# Editing a nanobody against a Magnetococcus Ig-like protein

The nanobody covered a patch of short strands and loops on a bacterial Ig-like domain-containing protein from Magnetococcus. This surface was rich in alanine, with threonines, tyrosines and a few charged residues among its neighbours.

Target sequence: MSNCIDGTLGVNFTKRASRPDFQLGHTVRGNENTLWIYVLAAEAVATGSCTVNTTTYALTDAAGNHTAEAAFAAGEYGWVKQSAGLTV

Starting nanobody: QVQLQESGGGLVQAGGSLRLSCAKSGRSSKIASMGWFRQAPGKEREFVAAITWNTGKPNYADSVKGRFTILRDKGMNTAYLQMNSLEPEDTAVYYCAAVVLDDDTGRAEKFWGQGTQVTVSS

The two are predicted to dock like this:
Amino acid sequence: MSNCIDGTLGVNFTKRASRPDFQLGHTVRGNENTLWIYVLAAEAVATGSCTVNTTTYALTDAAGNHTAEAAFAAGEYGWVKQSAGLTV
Amino acid sequence: QVQLQESGGGLVQAGGSLRLSCAKSGRSSKIASMGWFRQAPGKEREFVAAITWNTGKPNYADSVKGRFTILRDKGMNTAYLQMNSLEPEDTAVYYCAAVVLDDDTGRAEKFWGQGTQVTVSS
């Protein structure tokens, strides 16, 4: 089952939380050399393409260089996947 | 520092209505969004509704769509949550939350209000 990619001790990349489980900007490596970054949603973000502001670590729904594998409500924390061919 | 002042909670019978408000004050910072989460005893705090500050676009949890309406007044830095057709399952402490950009650090931050009890009796 690959709907939850765990590159570190039990990290659930689809979890959304009202309080941070990690520092904003924290990165972890997932399966198949994927990179994931911890963010705070500034607005509702649908699954799919999204934008991380690399200064603030705010997440917005605009298409960009990351992918949300589960939706965010505004004010939720969680992980987004860096798109292929992009490094942080 | 940023402060969120909430008001409007209380006790209401099932089918009734309440309006919550949340005003941001204190340190100058840009609001990205404001909204409410709620927490029933023994449960994690869950999203209810939020509004994107610049656009006024609302977003709601599925459990409240069609019953709750969120609005904002940019001039007053205030959000409002109109809660209609309340059910006993809506009973919780409602916490205002704001996502802001901190002028000093440049990072996104989330602030919470003090919480407002909403109790819906049958």
């Amino acid at each position: 089952m690959s709907n939850c990619i765990d590159g570190t001790l039990g990290v659930n990349f689809t979890k959304r939380a009202s309080r941070p489980d990690f520092q904003l900007g924290h990165t972890v490596r997932g399966n198949e050399n994927t990179l994931w970054i911890y963010v705070l949603a500034a607005e509702a973000v649908a699954t799919g393409s999204c934008t991380v502001n690399t200064t603030t670590y705010a997440l917005t729904d605009a298409a960009g260089n990351h992918t949300a594998e589960a939706a965010f409500a505004a004010g939720e924390y969680g992980w987004v996947k860096q798109s292929a061919g992009l490094t942080v | 520092q940023v402060q969120l002042q909430e008001s409007g909670g209380g006790l209401v019978q099932a089918g009734g209505s309440l309006r919550l408000s949340c005003a941001k004050s204190g340190r100058s910072s840009k609001i990205a969004s404001m909204g409410w989460f709620r927490q029933a005893p023994g449960k994690e705090r869950e999203f209810v509704a939020a509004i994107t500050w610049n656009t006024g676009k609302p977003n709601y949890a599925d459990s409240v769509k069609g019953r709750f309406t969120i609005l904002r007044d940019k001039g007053m830095n205030t959000a409002y949550l109109q809660m209609n057709s309340l059910e006993p399952e809506d009973t919780a402490v409602y916490y205002c939350a704001a996502v802001v950009l901190d002028d000093d650090t440049g990072r996104a931050e989330k602030f919470w209000g003090q919480g407002t009890q909403v109790t819906v009796s049958s």

Every structure and every change in binding described here came from a model's prediction, not from measurement. Residues are numbered sequentially along each chain, without an antibody scheme.

At the start, the binder's CDR1 loop met target Ala42, CDR2 met target Ala44, and CDR3 spread from target Thr56 across Leu40 to Tyr77. Framework residues Phe37, Phe47 and Trp112 together covered target Ser18, Ala73, Gly75 and Glu76. Each step edited the working design, the best binder so far, and was compared with it.

## Step 1: Asn59→Asp

Asn59→Asp in CDR2 ranked better and entered the working design. Both side chains rested against target Ala44. Aspartate adds a negative charge while keeping nearly the same shape, but the unchanged contact did not explain the gain.

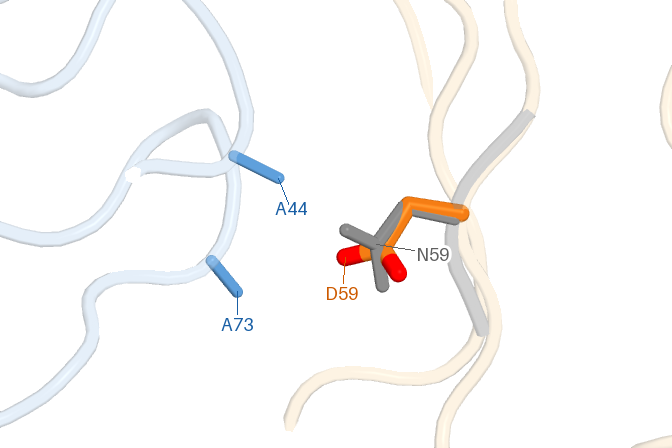
Asn59→Asp beside target Ala44 and Ala73, with the old side chain gray, the new one orange and target residues blue. The close-ups each come from a single predicted structure, whose polar contacts are dashed; a bond that most other predictions lack is treated as absent in the text.

## Step 2: Ser33→Gly

Ser33→Gly in CDR1 ranked far worse. Serine had hydrogen-bonded to the backbone of target Ala42, and the variant could not be placed reliably. Glycine removes the hydroxyl and loosens the chain, either of which may have mattered.

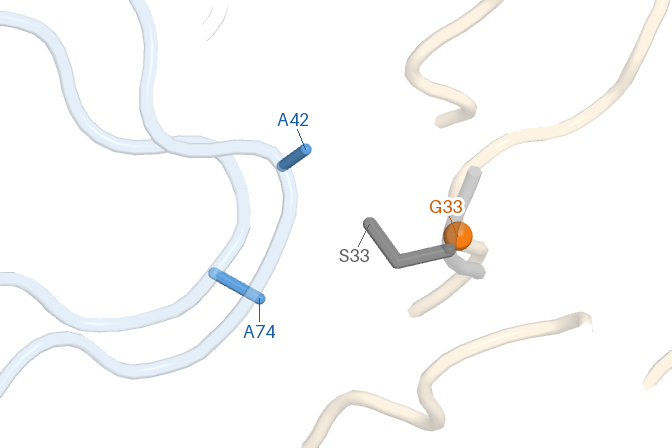
Ser33→Gly near target Ala42 and Ala74.

## Step 3: Ser33→Met

With Ser33→Met, the modelled interaction got weaker, so serine stayed. Methionine lay against target Ala42, Ala74 and Gly75 but gave up the hydrogen bond. Binder Lys110 gained contact with target Leu40, while binder Val99 lost target Ala42. Extra nonpolar packing apparently could not replace a small polar anchor.

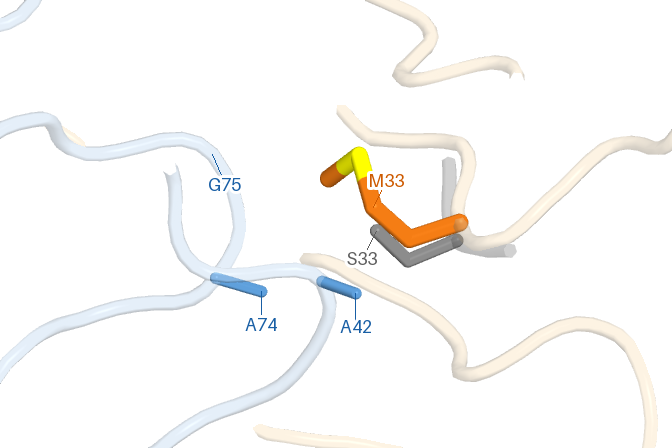
Ser33→Met among target Ala42, Ala74 and Gly75.

## Step 4: Ala32→Val + Thr52→Ile + Leu101→Val

These edits, one per CDR, were strongly disfavored by the calculation. The old residues had only grazed the target: Ala32 at Ala42, Thr52 at Glu43, and Leu101 at Thr56 and Ala58. No dependable complex emerged, which such light contacts did not explain.

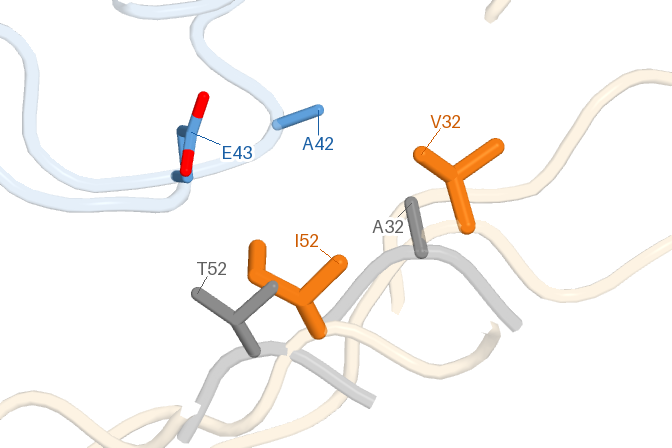
Thr52→Ile + Ala32→Val near target Ala42 and Glu43.

## Step 5: Asp59→Gly + Gly106→Pro + Arg107→Asp + Lys110→Arg

This CDR2 and CDR3 variant was predicted to bind far worse, and its placement was uncertain. Binder Lys110 had hydrogen-bonded to the backbone of target Ser18 and Gly75, and binder Arg107 had leaned on target Tyr57. A broader charged group at 110 may have fitted poorly, though the charge reversal at 107 or the glycine and proline could also be responsible.

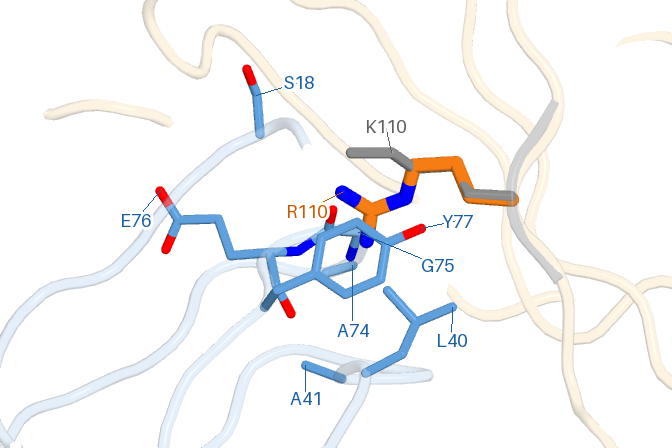
Lys110→Arg overlaid on the earlier pose, near target Ser18, Gly75 and Tyr77.

## Step 6: Lys30→Ser + Ala32→Ser + Asp59→Asn + Lys110→Leu

Spread over all three CDRs, this set ranked far worse and gave no trustworthy arrangement. Leucine lacks the amino group with which Lys110 could bond to target Ser18 and Gly75. That is a plausible cost, but the set also undid step 1 and altered CDR1.

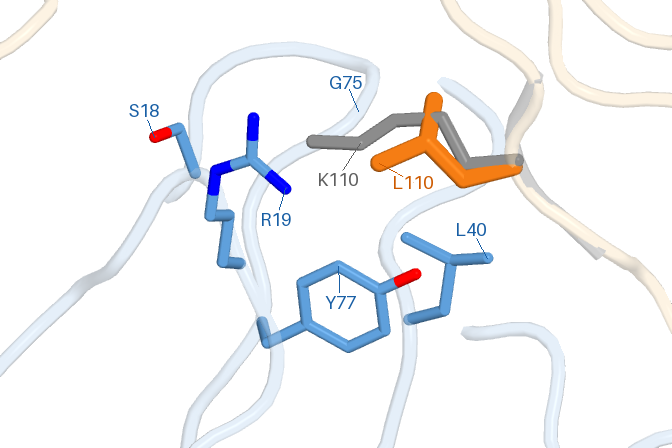
Lys110→Leu overlaid on the earlier pose, near target Ser18, Gly75 and Tyr77.

## Step 7: Val99→Ile

Val99→Ile in CDR3 made the modelled interaction much weaker. Valine had touched target Leu40 and Ala42, whereas isoleucine touched Leu40 and Gly75. Both are branched and hydrophobic, so a large penalty for one extra carbon suggests a site with little spare room.

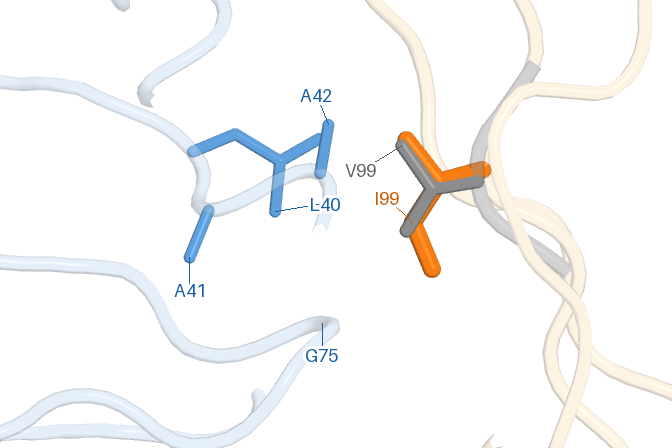
Val99→Ile among target Leu40, Ala42 and Gly75.

## Step 8: Ala108→Arg

The calculation strongly disfavored Ala108→Arg in CDR3 and found no convincing fit. Alanine had nestled against target Thr56 and Ala58, its backbone hydrogen-bonded to that of Thr56. A long, charged side chain probably could not be accommodated where the chains ran so close.

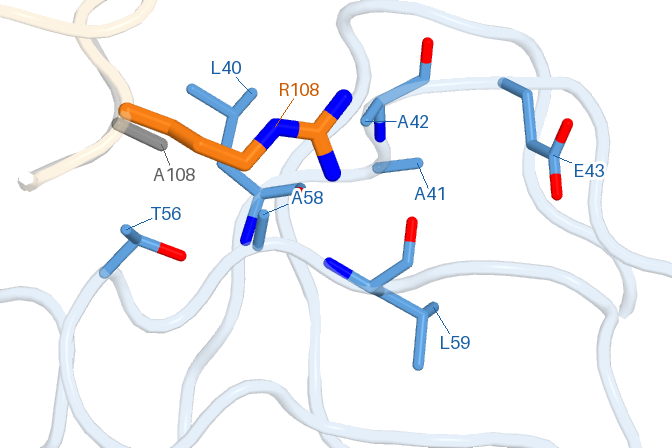
Ala108→Arg overlaid on the earlier pose, near target Leu40, Thr56 and Ala58.

## Step 9: Asp59→Asn + Val99→Ile + Leu101→Val + Arg107→Leu

This combination ranked far worse, leaving the binder's position unresolved. It altered the residues facing target Ala44, Leu40 and Tyr57. Val99→Ile had been costly alone and may have sufficed, so little could be learned about positions 101 and 107.

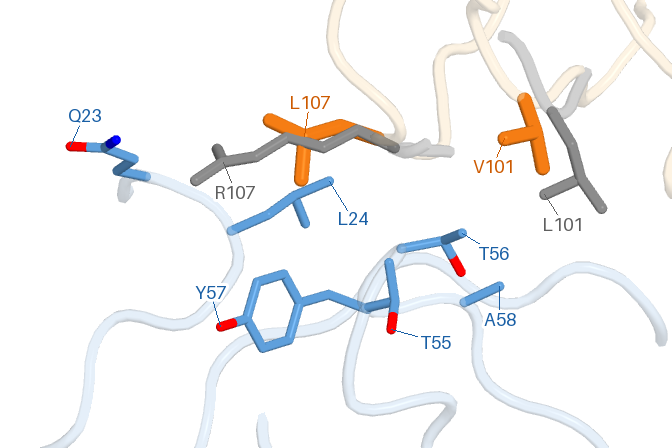
Arg107→Leu + Leu101→Val near target Thr56, Tyr57 and Ala58.

## Step 10: Ala32→Ile + Asp59→Pro + Gly106→His + Ala108→Pro

Predicted binding was far worse with these edits, and no reliable structure resulted. Proline restricts the backbone and has no amide hydrogen, so at 108 it might have disrupted the pairing with target Thr56. Its effect could not be separated from the others.

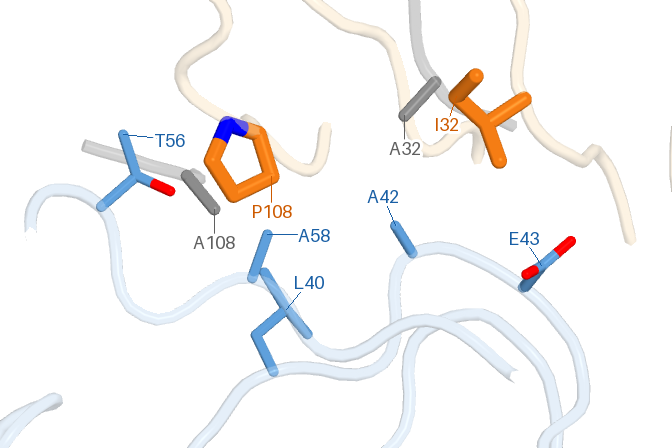
Ala108→Pro + Ala32→Ile near target Ala42, Thr56 and Ala58.

## Step 11: Val99→Tyr + Glu109→Asp + Lys110→Met

This CDR3 trio was heavily disfavored, with no credible complex. Binder Glu109 had only brushed target Leu40, but the other two positions were closely engaged. Tyrosine may have crowded target Leu40 and Ala42, and methionine cannot donate lysine's side-chain hydrogen bonds.

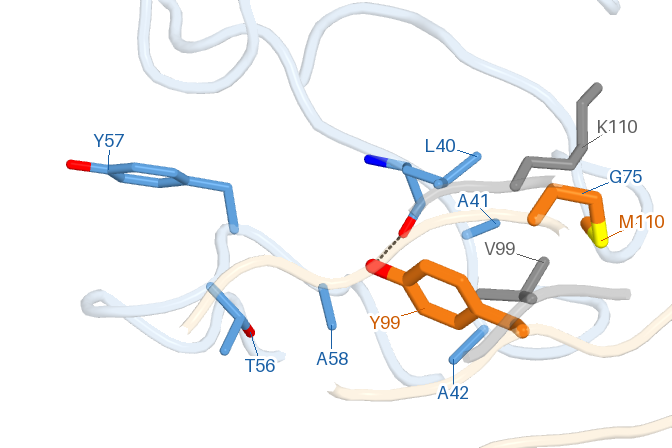
Val99→Tyr + Lys110→Met near target Leu40, Ala42 and Gly75.

## Step 12: Val99→Ile + Arg107→Tyr + Glu109→Val

The modelled interaction became much weaker with these CDR3 edits, and the new contacts could not be trusted. Isoleucine at 99 was again a likely cause, although replacing binder Arg107 beside target Tyr57 may have contributed. The working design still carried only Asn59→Asp.

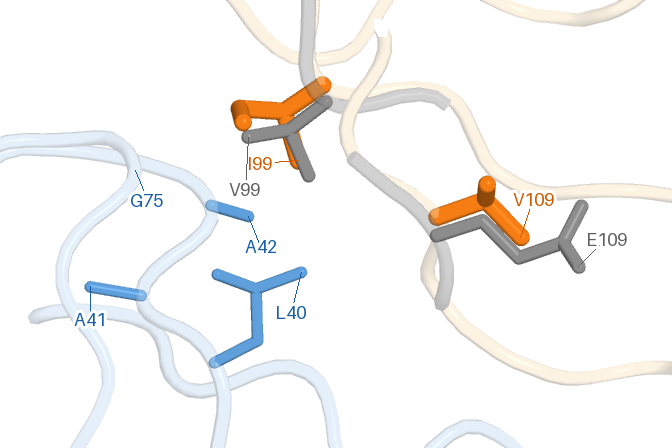
Val99→Ile + Glu109→Val near target Leu40, Ala42 and Gly75.

## Step 13: Ser28→Thr + Ile31→Arg + Ala32→Leu

This CDR1 variant was predicted to bind better and became the working design. Binder Ile31 had made no lasting contact, but Arg31 formed a salt bridge with target Glu43. Neither Thr28 nor Leu32 engaged the target steadily.

The binder also shifted. Its framework Glu44 paired with target Lys15, and its Arg45 packed against and hydrogen-bonded to target Ser18. In exchange, binder Ser33, Asp59 and Val99 lost their respective holds on target Ala42, Ala44 and Leu40. Complementary charges may have outweighed those losses, but no edit was tested alone.

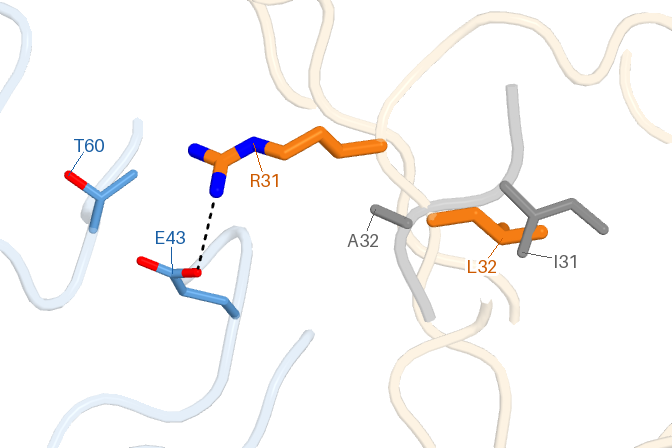
Ile31→Arg + Ala32→Leu near target Glu43 and Thr60, with the old binder overlaid on the new pose.

## Step 14: Lys30→Arg + Asp59→Asn + Arg107→Leu

These edits ranked about the same and were not kept. Binder position 30 still had no stable contact, position 59 still skimmed target Ala44 and Ala73, and Leu107 settled onto target Thr56, which arginine had only grazed. The choice between aspartate and asparagine perhaps mattered less in this shifted pose.

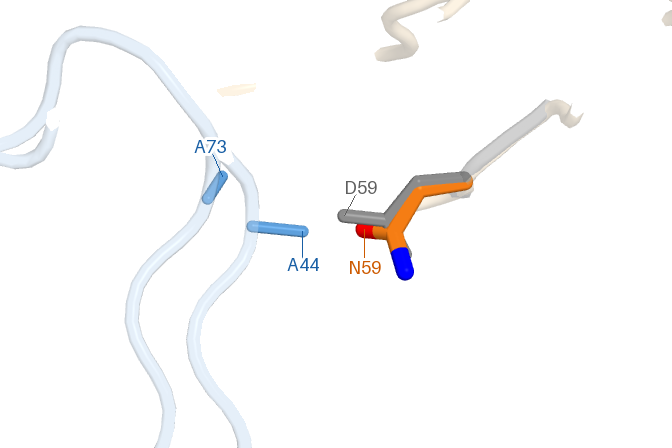
Asp59→Asn beside target Ala44 and Ala73.

## Step 15: Ser33→Thr + Val99→Ile + Leu101→Gly + Arg107→Tyr

The calculation strongly disfavored this CDR1 and CDR3 set and could not settle its position. In the working design, binder Val99 and Leu101 both lay against target Ala42. Enlarging one and removing the other's side chain plausibly spoiled that packing.

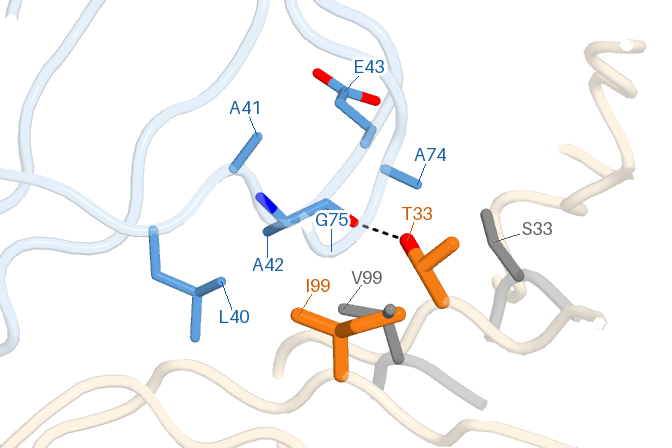
Val99→Ile + Ser33→Thr near target Ala42, Ala74 and Gly75.

## Step 16: Asp59→Gly + Leu101→His + Ala108→Ser

Together these ranked far worse and yielded no dependable pose. Binder Leu101 had covered target Ala42, and binder Ala108 had covered target Leu40 and Ala42. More polar replacements may have suited this nonpolar patch poorly, while glycine may have loosened CDR2.

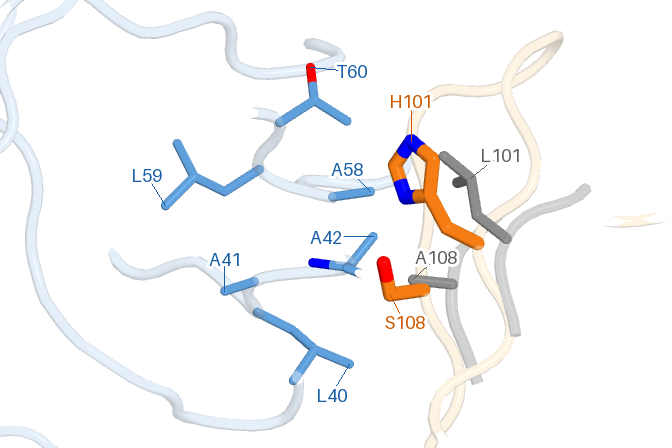
Ala108→Ser + Leu101→His overlaid on the earlier pose, near target Leu40 and Ala42.

## Step 17: Ala108→Tyr

Ala108→Tyr was predicted to bind worse and was dropped. Tyrosine kept alanine's contacts with target Leu40 and Ala42, hydrogen-bonded to their backbones, and reached target Leu24, Thr56 and Ala58. Binder Leu32 and Ser33 engaged target Ala42, and binder Asp59 returned to target Ala44. However, the salt bridges to target Glu43 and Lys15 disappeared, as did binder Val99's contact with target Ala42. The ring's local gains seem to have cost more elsewhere.

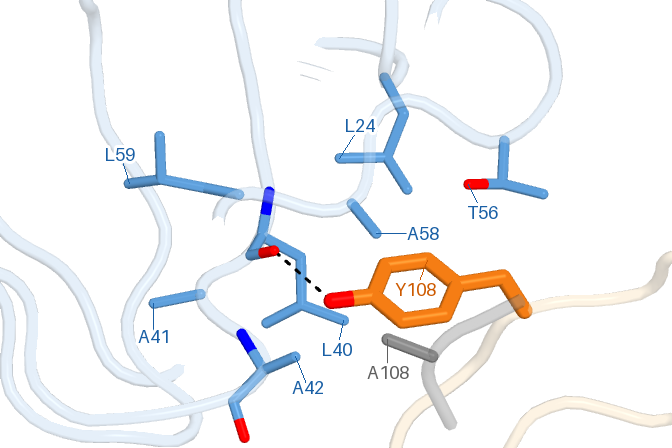
Ala108→Tyr among target Leu24, Leu40, Ala42, Thr56 and Ala58.

## Step 18: Thr55→Lys + Leu101→Ile + Asp103→Tyr + Glu109→Ala

The modelled interaction got stronger, and all four edits joined the working design. In CDR3, Ile101 rested on target Thr56 where leucine had met Ala42, and Ala109 lightly touched target Leu40. Binder positions 55 in CDR2 and 103 in CDR3 had no steady contact before or after.

The pose moved again, bringing binder Leu32 onto target Ala42 and restoring binder Ser33's hydrogen bond and Asp59's packing. The salt bridges of step 13 and binder Arg45's hydrogen bond were lost. Since step 17 had lost the same bridges, they alone could not account for either outcome. Better CDR3 packing or a more positive binder may have helped.

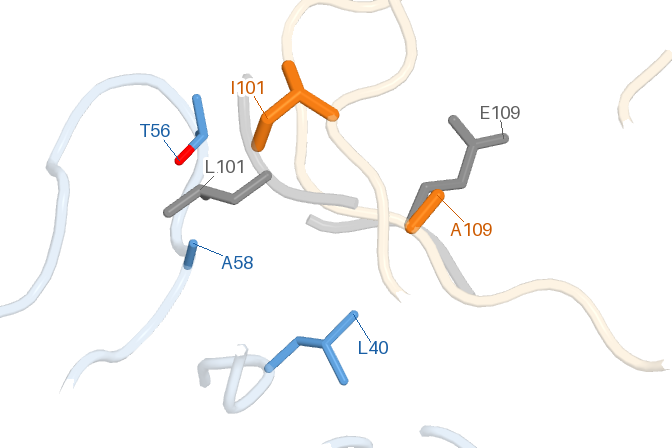
Leu101→Ile + Glu109→Ala near target Leu40, Thr56 and Ala58, with the old binder overlaid on the new pose.

## Step 19: Asp59→Trp

Asp59→Trp ranked far worse, so aspartate remained. It had sat against target Ala44, whereas the variant had no reliable placement. The indole ring was probably too bulky for that spot.

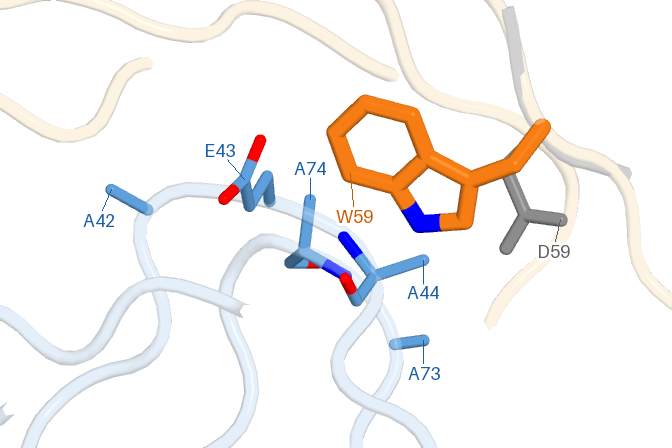
Asp59→Trp overlaid on the earlier pose, near target Ala44 and Ala73.

## The final design

The design from step 18 was the best overall and ranked far better than the start. It carried Ser28→Thr + Ile31→Arg + Ala32→Leu + Thr55→Lys + Asn59→Asp + Leu101→Ile + Asp103→Tyr + Glu109→Ala. Its interface was predicted with confidence, although binder Arg45 lay near the like charge of target Arg19.

Final nanobody: QVQLQESGGGLVQAGGSLRLSCAKSGRTSKRLSMGWFRQAPGKEREFVAAITWNKGKPDYADSVKGRFTILRDKGMNTAYLQMNSLEPEDTAVYYCAAVVIDYDTGRAAKFWGQGTQVTVSS

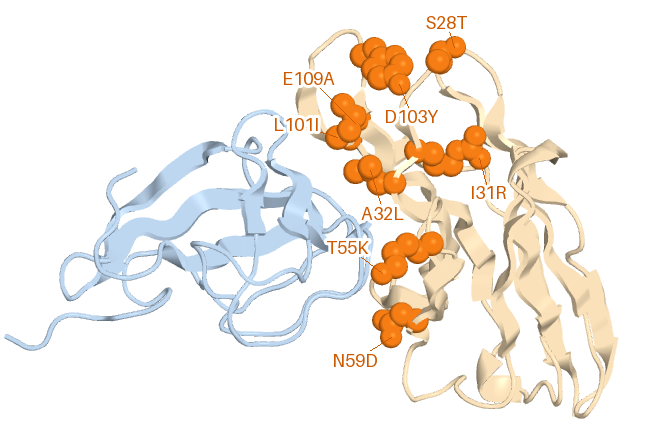
The whole final complex, with the target pale blue, the binder pale orange and side chains that differ from the start as orange spheres.

## What this target wants from a binder

The predictions favored hydrogen bonds to the target's backbone, supported by compact packing. Binder position 33 suited a small hydroxyl side chain bonding to target Ala42. Binder Lys110 reached the backbone of target Ser18 and Gly75, and every variant replacing it ranked far worse, though none changed it alone. Single edits favored valine at binder position 99 against target Leu40, alanine at 108 beside target Thr56 and Ala58, and aspartate at 59 against target Ala44.

Around this core, the favored binder placed nonpolar Leu32 on target Ala42 and Ile101 on target Thr56, both introduced alongside other edits. Its Arg107 lay along target Thr55 to Tyr57, although leucine was tolerated there in one combination. The framework aromatics Phe37, Phe47 and Trp112 supplied further packing and were never varied.

The predictions argued against glycine or methionine at binder position 33 and against extra bulk at 59, 99 or 108, even when the larger side chain touched more of the target.